# A minibinder interface on a Bacilli N-acetyltransferase domain

The binder covers a patch of an N-acetyltransferase domain-containing protein from Bacilli where largely hydrophobic helical residues meet more polar strands and loops. The structures here are modelled, so every effect on binding is a prediction, not a measurement.

Target sequence: MELRPETVTEKDYEQLLKIWEASVKATHDFLDPADLEALKTEIPTFLPLLQVTFWLDGNEVVGFSGTQSDHLEMLFLDPTFFHQGYGSVILKQLIKDQDVRFVDVNQDNLAAKHFYEKNGFELIDVSPLDGQGRPYPIEHRALVTEKG

Starting binder, 93 residues: MNVRELLERIARVAEREDGEMYGVVMEILRKIRTEQDMYYALGYLLNLFRTHPILKRIYRRLLSEMSEEERREYERLKRESERRVREYFQRVN

Predicted starting complex, target first:
């Protein structure tokens, strides 16, 4: 199975934010509501820093990704598509077509950690502080390549 | 070459290649308050110029004018920009 990629531009941000918000509410019960709203207003100003892609199955947007060079910076699914293998399909296409090789995962996000591990991203380092200097360890994971 | 100097170089290339884009670059530079803002601005402009078909001319011109030493410094600044952007997105995952 393959999903159809479409480049996200500013006109698509409202839909992207709805997916992001729904996804984090379904998965991040530790997220402070005030922080959620702050991130929601900030994200549009930071999305242009990434290559942002919608992933479609037919006419339905399954989710979106954001990449920077060979790093995957965002990957979010609409919750109605959870647990159907769509995440792995998208990740495989990102590796193949957008040269994704690295991802950072919050150590406390066990579901994401298991997802990337299952898809061949092995732990290579841990930073004890996040990008804001908070004591939320970040796992740095890399795709395993067996032969050059 | 430092991040400020690279941004100024981008502005000069944009001015020669696309006057509307020069305006966009100068608006972004006017809003910079911190070193962090400079790296975010760099990331934005490089992504814009590298990925948009019409604006690739600016990206190609920028790179073509660099010596080997300048290209090494460019790569260092690009990686630092990417690292800072990545740290932001750690908050949204």
């Amino acid at each position: 199975m393959e999903l159809r990629p479409e480049t996200v531009t500013e006109k698509d941000y409202e839909q992207l934010l709805k997916i992001w918000e729904a996804s984090v509410k379904a998965t991040h019960d530790f997220l402070d509501p005030a922080d959620l709203e702050a991130l929601k207003t900030e994200i549009p100003t930071f999305l242009p820093l990434l290559q942002v892609t919608f992933w479609l199955d037919g006419n339905e947007v399954v989710g979106f990704s954001g990449t920077q060079s060979d790093h995957l910076e965002m990957l979010f699914l609409d919750p109605t598509f959870f647990h159907q293998g769509y995440g792995s399909v998208i990740l495989k296409q990102l590796i193949k077509d957008q040269d994704v090789r690295f991802v950072d995962v919050n150590q406390d996000n066990l579901a994401a950690k298991h997802f990337y591990e299952k898809n061949g991203f092995e732990l290579i380092d841990v930073s004890p502080l996040d990008g804001q200097g908070r004591p939320y360890p970040i796992e740095h994971r890399a795709l395993v390549t067996e032969k050059g | 070459m430092n991040v400020r100097e690279l941004l100024e170089r981008i502005a000069r290339v944009a001015e020669r290649e696309d006057g509307e884009m020069y305006g966009v670059v100068m608006e972004i530079l006017r809003k910079i308050r911190t070193e962090q803002d400079m790296y975010y601005a760099l990331g934005y402009l490089l992504n814009l110029f590298r990925t948009h078909p019409i604006l690739k001319r600016i990206y190609r011109r920028l790179l073509s004018e660099m010596s080997e030493e300048e290209r090494r410094e460019y790569e260092r600044l690009k990686r630092e920009s990417e690292r800072r952007v990545r740290e932001y997105f750690q908050r949204v995952n």

Binder helix 3 lies against target Phe46, Pro48 and Leu50, while helix 5 runs from target Gln68 past Glu73 to Trp20. Each design is compared with the baseline, the best sequence so far, and its mutations are carried forward only if they improve on it.

## Helix 5 and the target's strands

As far as binding the target goes, serine 81 to tyrosine is predicted to be highly detrimental. The serine only grazes target Gln68, and with tyrosine the binder has no reliable placement. There may be too little room for a ring here.

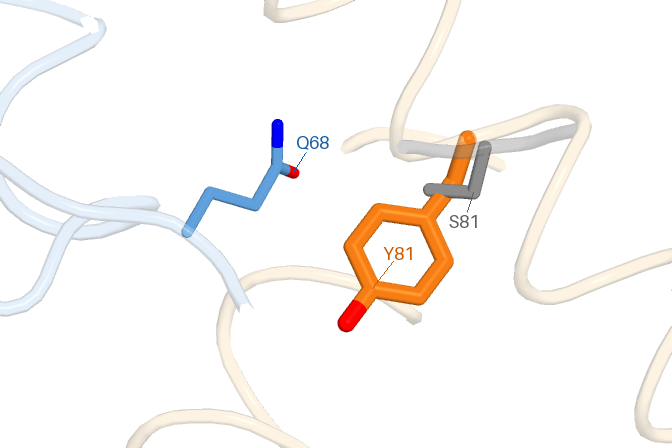
Serine 81 (gray) to tyrosine (orange), with target Gln68 (blue). Dashes in these pictures mark polar contacts in a single prediction; the description keeps to bonds found in a majority of the models.

The phenylalanine 89 to arginine design, set against the baseline, is a much weaker predicted binder. The phenylalanine rests against target Phe46, Leu50, Glu73 and Met74, whereas arginine yields no convincing complex. Burying a charge in this mostly hydrophobic pocket is probably costly, even with a glutamate nearby.

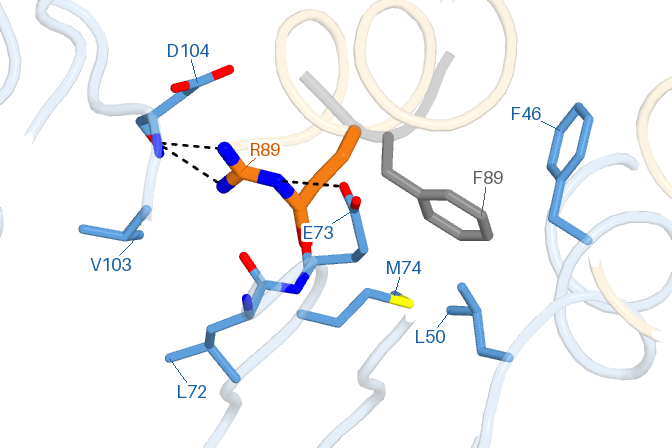
Phenylalanine 89 to arginine, with target Phe46, Leu50, Glu73 and Met74.

It seems that arginine 86 to proline is very unfavorable to modelled binding. The arginine lies along target His71 and Glu73, hydrogen bonding to the first and forming a salt bridge with the second. With proline the docking becomes uncertain, plausibly because a residue without a backbone amide hydrogen disrupts helix 5.

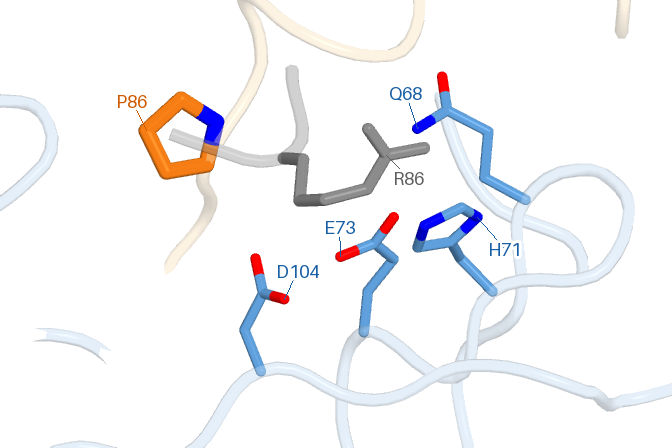
Arginine 86 to proline, overlaid on the baseline pose, with target His71 and Glu73.

## Around target Phe46

For predicted binding, tyrosine 40 to leucine is detrimental. The tyrosine, on helix 3, presses against target Phe46, while leucine only brushes Phe46 and Leu49. Binder Asn47 gains packing against target Leu49 and Leu50, but binder Val92 loses its packing against target Trp20. The shorter side chain may fit this surface less well.

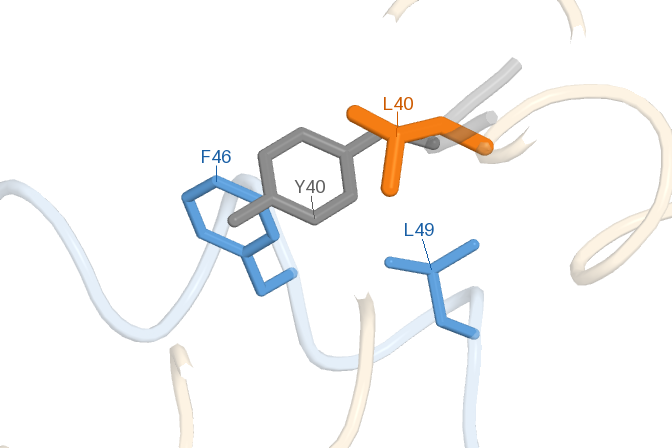
Tyrosine 40 to leucine, with target Phe46 and Leu49.

The phenylalanine 89 to valine design is computed to bind about as well as the baseline. Valine still reaches target Phe46, Leu50, Glu73 and Met74, suggesting that hydrophobic character matters more here than a ring. Nearby contacts shift: binder Tyr88 gains a hydrogen bond to target Thr45, and target Phe46 exchanges binder Tyr40 for Val92.

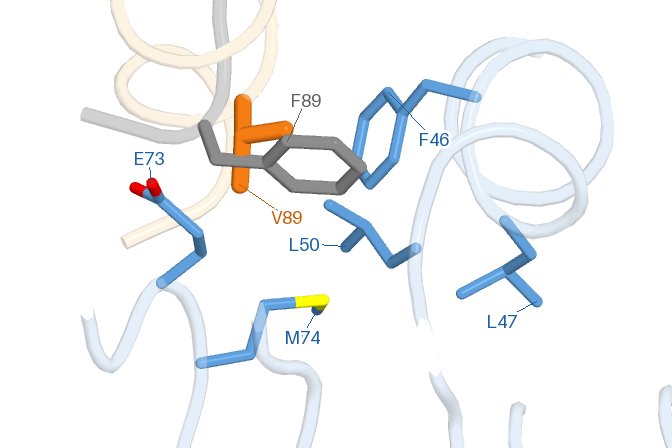
Phenylalanine 89 to valine, with target Phe46, Leu50, Glu73 and Met74.

## Beside target Gln68 and His71

Together, serine 81 to leucine and glutamate 82 to arginine appear very unfavorable to predicted binding. In the baseline, Ser81 skims target Gln68, while Glu82 leans on it and hydrogen bonds to both Gln68 and target Ser69. The mutant has no dependable binding mode. Bulk at 81, charge reversal at 82 or both could be responsible.

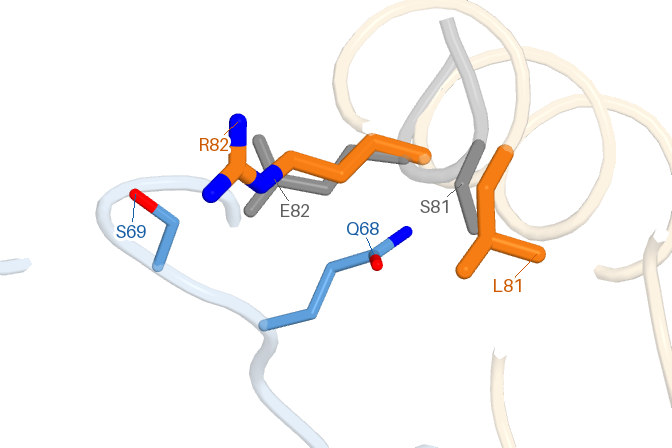
Serine 81 to leucine and glutamate 82 to arginine, with target Gln68 and Ser69.

As far as modelled binding goes, arginine 86 to alanine is neutral. Alanine gives up the hydrogen bond and salt bridge, making only glancing contact with target Gln68, Glu73 and Asp104, while binder Asn47 picks up target Leu49. The arginine's polar contacts apparently add little, perhaps because they barely repay the cost of shedding water.

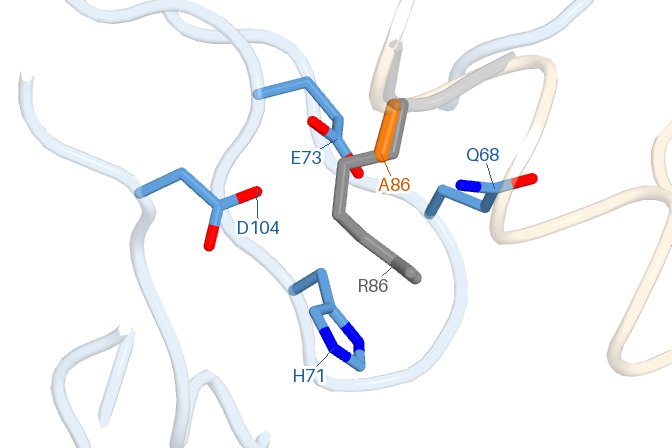
Arginine 86 to alanine, with target Gln68, His71, Glu73 and Asp104.

Set against the baseline, the arginine 86 to methionine design is expected to bind far more weakly. Where arginine engages target His71 and Glu73, methionine leaves the complex poorly defined. Since alanine is tolerated, lost contacts cannot alone explain this. A long nonpolar side chain may suit this polar patch badly.

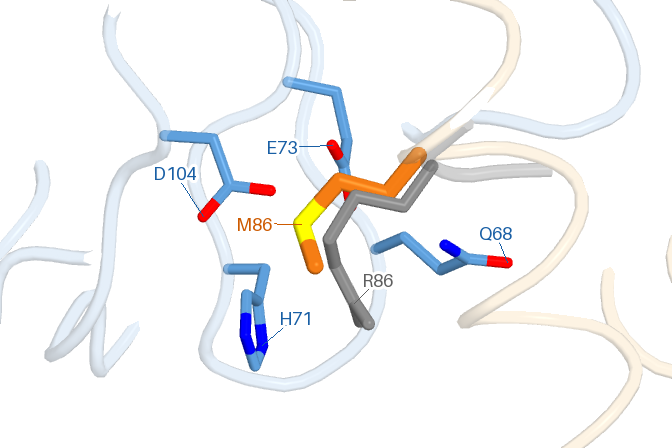
Arginine 86 to methionine, overlaid on the baseline pose, with target His71 and Glu73.

It seems that valine 85 to alanine is favorable to predicted binding. The valine, on helix 5, sits against target Leu49 and Gln68, which alanine hardly reaches. Meanwhile binder Tyr40 leaves target Phe46 for Thr45 and Leu49, hydrogen bonding to the Thr45 backbone. The benefit may come from this rearrangement. The Ala85 design becomes the baseline.

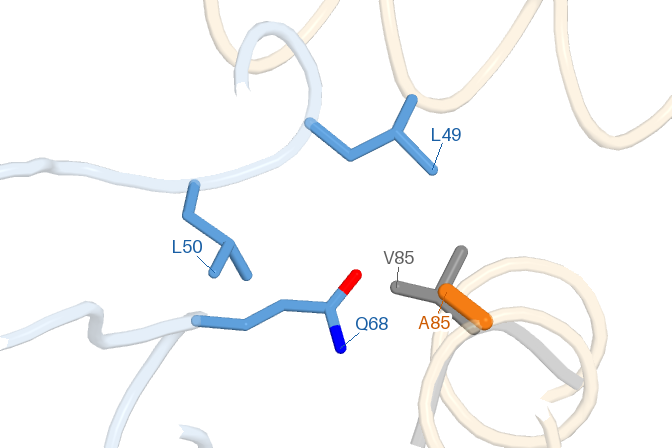
Valine 85 to alanine, with target Leu49, Leu50 and Gln68.

## The binder's C-terminus

In terms of computed binding, asparagine 93 to histidine is detrimental. The terminal asparagine hydrogen bonds to the backbone of target Glu73 and touches Phe76. Histidine trades both for contact with target Asp104, so its ring may not fit where the backbone bond can form.

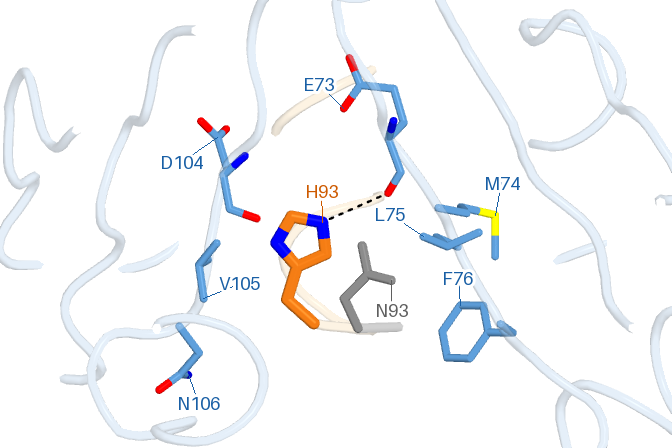
Asparagine 93 to histidine, with target Glu73, Phe76 and Asp104.

## Around target Pro48 and Leu49

The tyrosine 44 to histidine design is a stronger predicted binder than the baseline. Both rings rest on target Pro48, so the contact changes lie elsewhere on helix 3. Binder Asn47 gains a hydrogen bond to the backbone of target Gln51, and binder Tyr40 returns from target Thr45 to Phe46. The smaller ring may let the helix seat better. His44 is carried forward.

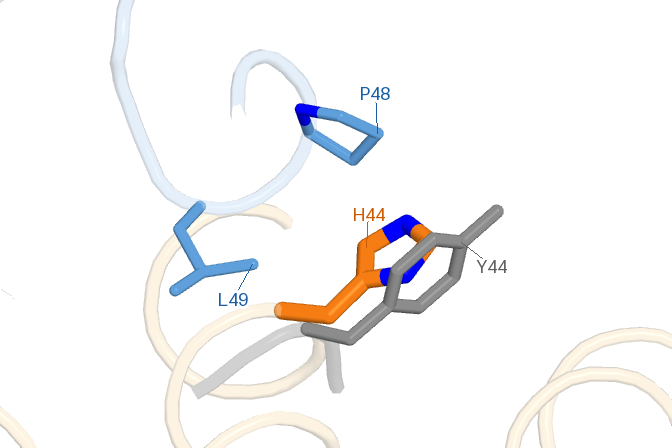
Tyrosine 44 to histidine, with target Pro48 and Leu49.

Placed in this baseline, alanine 85 to valine appears favorable to modelled binding. Valine restores the packing against target Leu49 and Gln68, and binder His44 now reaches Leu49 too, although binder Glu82 loses its hydrogen bond to target Ser69. Alanine is preferred alongside Tyr44, so the best size at 85 may depend on how helix 3 sits. Val85 is kept, together with His44.

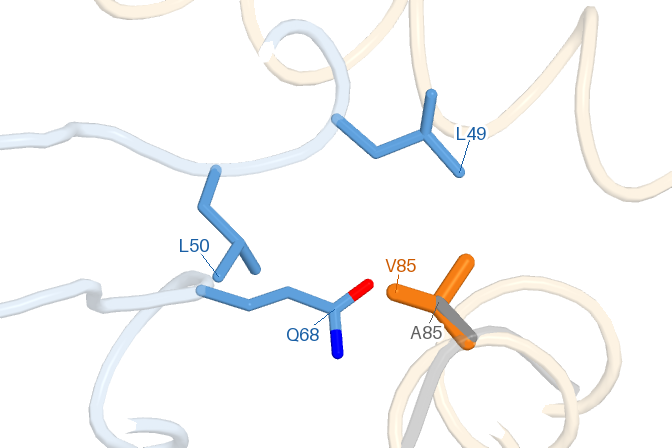
Alanine 85 to valine, with target Leu49, Leu50 and Gln68.

## Binder position 40 and the C-terminal stretch

As far as predicted binding goes, tyrosine 40 to valine with glutamate 87 to threonine is detrimental. Valine keeps target Leu49 but loses Phe46, while threonine touches target Gly131 as the glutamate does. Binder Tyr88 also loses a hydrogen bond to target Glu42. Position 40 is a plausible cause, but the two mutations are not separated.

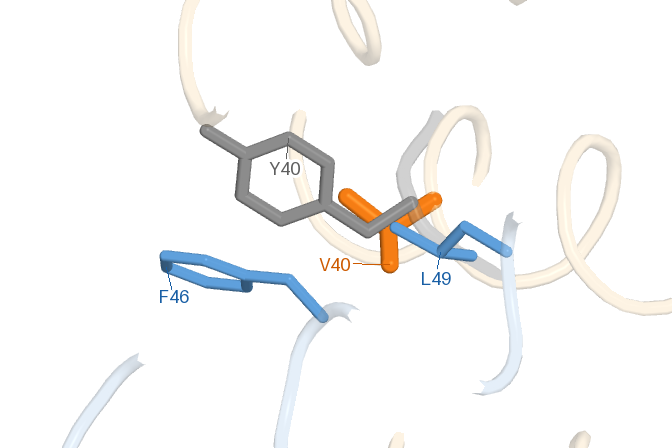
Tyrosine 40 to valine, with target Phe46 and Leu49.

The asparagine 93 to threonine design and the baseline are predicted to be equivalent binders. Threonine retains the hydrogen bond to the backbone of target Glu73 and lets go of Phe76. Taken with the histidine result, this suggests that the hydrogen bond is the more useful contact.

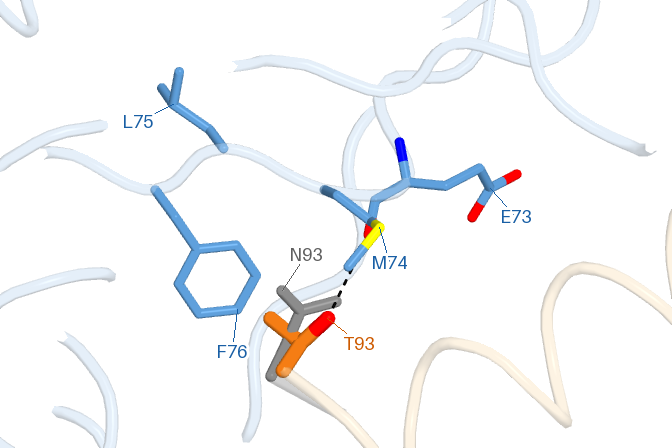
Asparagine 93 to threonine, with target Glu73 and Phe76.

It seems that tyrosine 40 to phenylalanine is unfavorable to computed binding. Either ring lies against target Phe46 and Leu49, so the contacts do not explain the loss. The hydroxyl is the only chemical difference, implying that an aromatic ring alone is not enough.

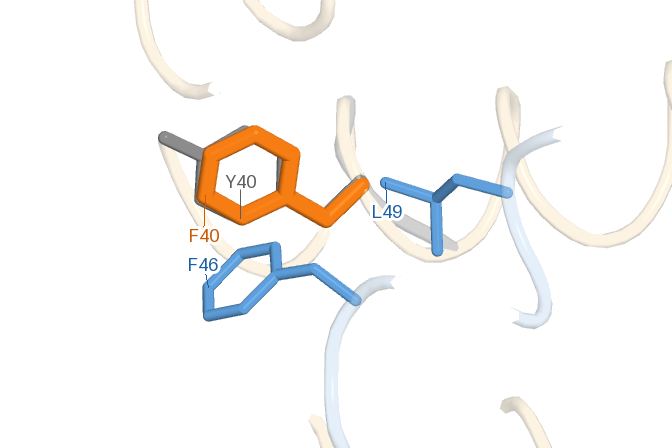
Tyrosine 40 to phenylalanine, with target Phe46 and Leu49.

## Along the face of helix 5

For predicted binding, leucine 55 to methionine with tyrosine 88 to tryptophan is beneficial. Position 55, on helix 4, has no lasting target contact with either side chain. Tyr88 lies against target Glu42 and Phe46 and hydrogen bonds to Glu42. Tryptophan gives up that bond but extends the packing to target Ile43. Its broader ring may cover the target helix better, though an indirect contribution from Met55 cannot be excluded. Both mutations join the baseline.

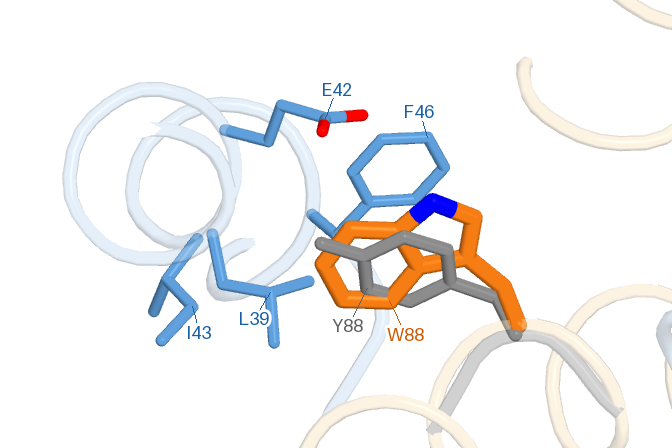
Tyrosine 88 to tryptophan, with target Glu42, Ile43 and Phe46.

The glutamine 90 to arginine design is expected to bind about as well as the baseline. Arginine replaces a hydrogen bond to the backbone of target Gly131 with a salt bridge to Asp104, and stays against Ile138. One polar interaction seems to compensate for the other.

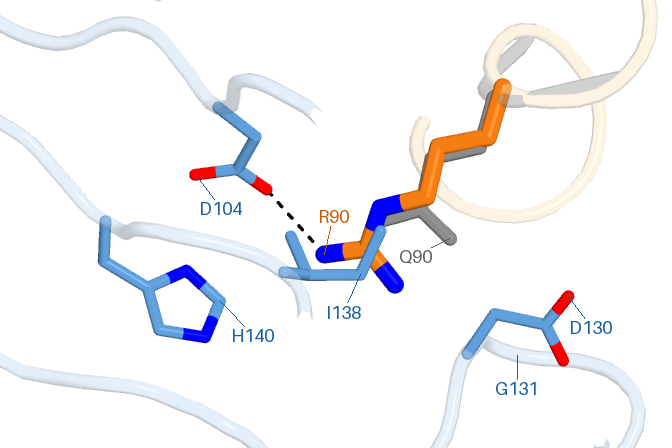
Glutamine 90 to arginine, with target Asp104, Gly131 and Ile138.

In combination, glutamate 82 to aspartate and arginine 86 to phenylalanine appear very unfavorable to modelled binding. Aspartate still touches target Gln68, but the hydrogen bond from the binder backbone is gone. Phenylalanine covers target Gln68, His71 and Glu73 without the arginine's hydrogen bond or salt bridge. As with methionine, nonpolar bulk may leave these polar groups without partners, although the shorter acid could share the blame.

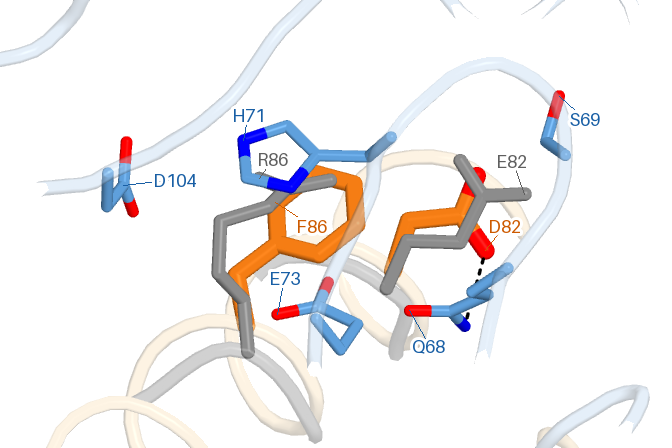
Glutamate 82 to aspartate and arginine 86 to phenylalanine, with target Gln68, His71 and Glu73.

## The whole interface

The best design differs from the start by tyrosine 44 to histidine, leucine 55 to methionine and tyrosine 88 to tryptophan. It is predicted to bind far better than the start, through a confidently modelled interface.

Final binder: MNVRELLERIARVAEREDGEMYGVVMEILRKIRTEQDMYYALGHLLNLFRTHPIMKRIYRRLLSEMSEEERREYERLKRESERRVREWFQRVN

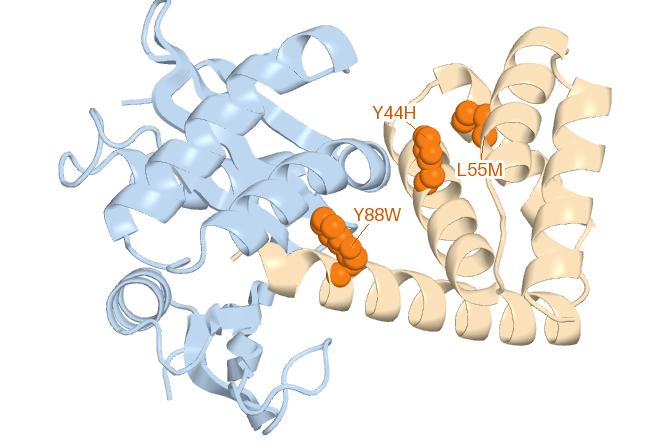
The final complex, with the target pale blue, the binder pale orange and the side chains that differ from the start as orange spheres.

The predictions favor a hydrophobic face on binder helix 5. Val85 meets target Leu49, Trp88 (tested only with Met55) covers target Ile43 and Phe46, and phenylalanine or valine at 89 occupies the pocket by target Leu50 and Met74. On helix 3 they favor tyrosine at 40 and histidine at 44, the setting in which valine outperforms alanine at 85. Binder Asn47, Arg91 and Val92 also engage the target, though no mutation tests them.

At the polar positions, the predictions accept arginine or alanine at 86, glutamine or arginine at 90, and a small hydrogen-bonding residue at 93. They disfavor arginine at 89, proline or large nonpolar residues at 86, histidine at 93 and bulk at 81. Glutamate is the cautious choice at 82, where replacements are seen only alongside other mutations.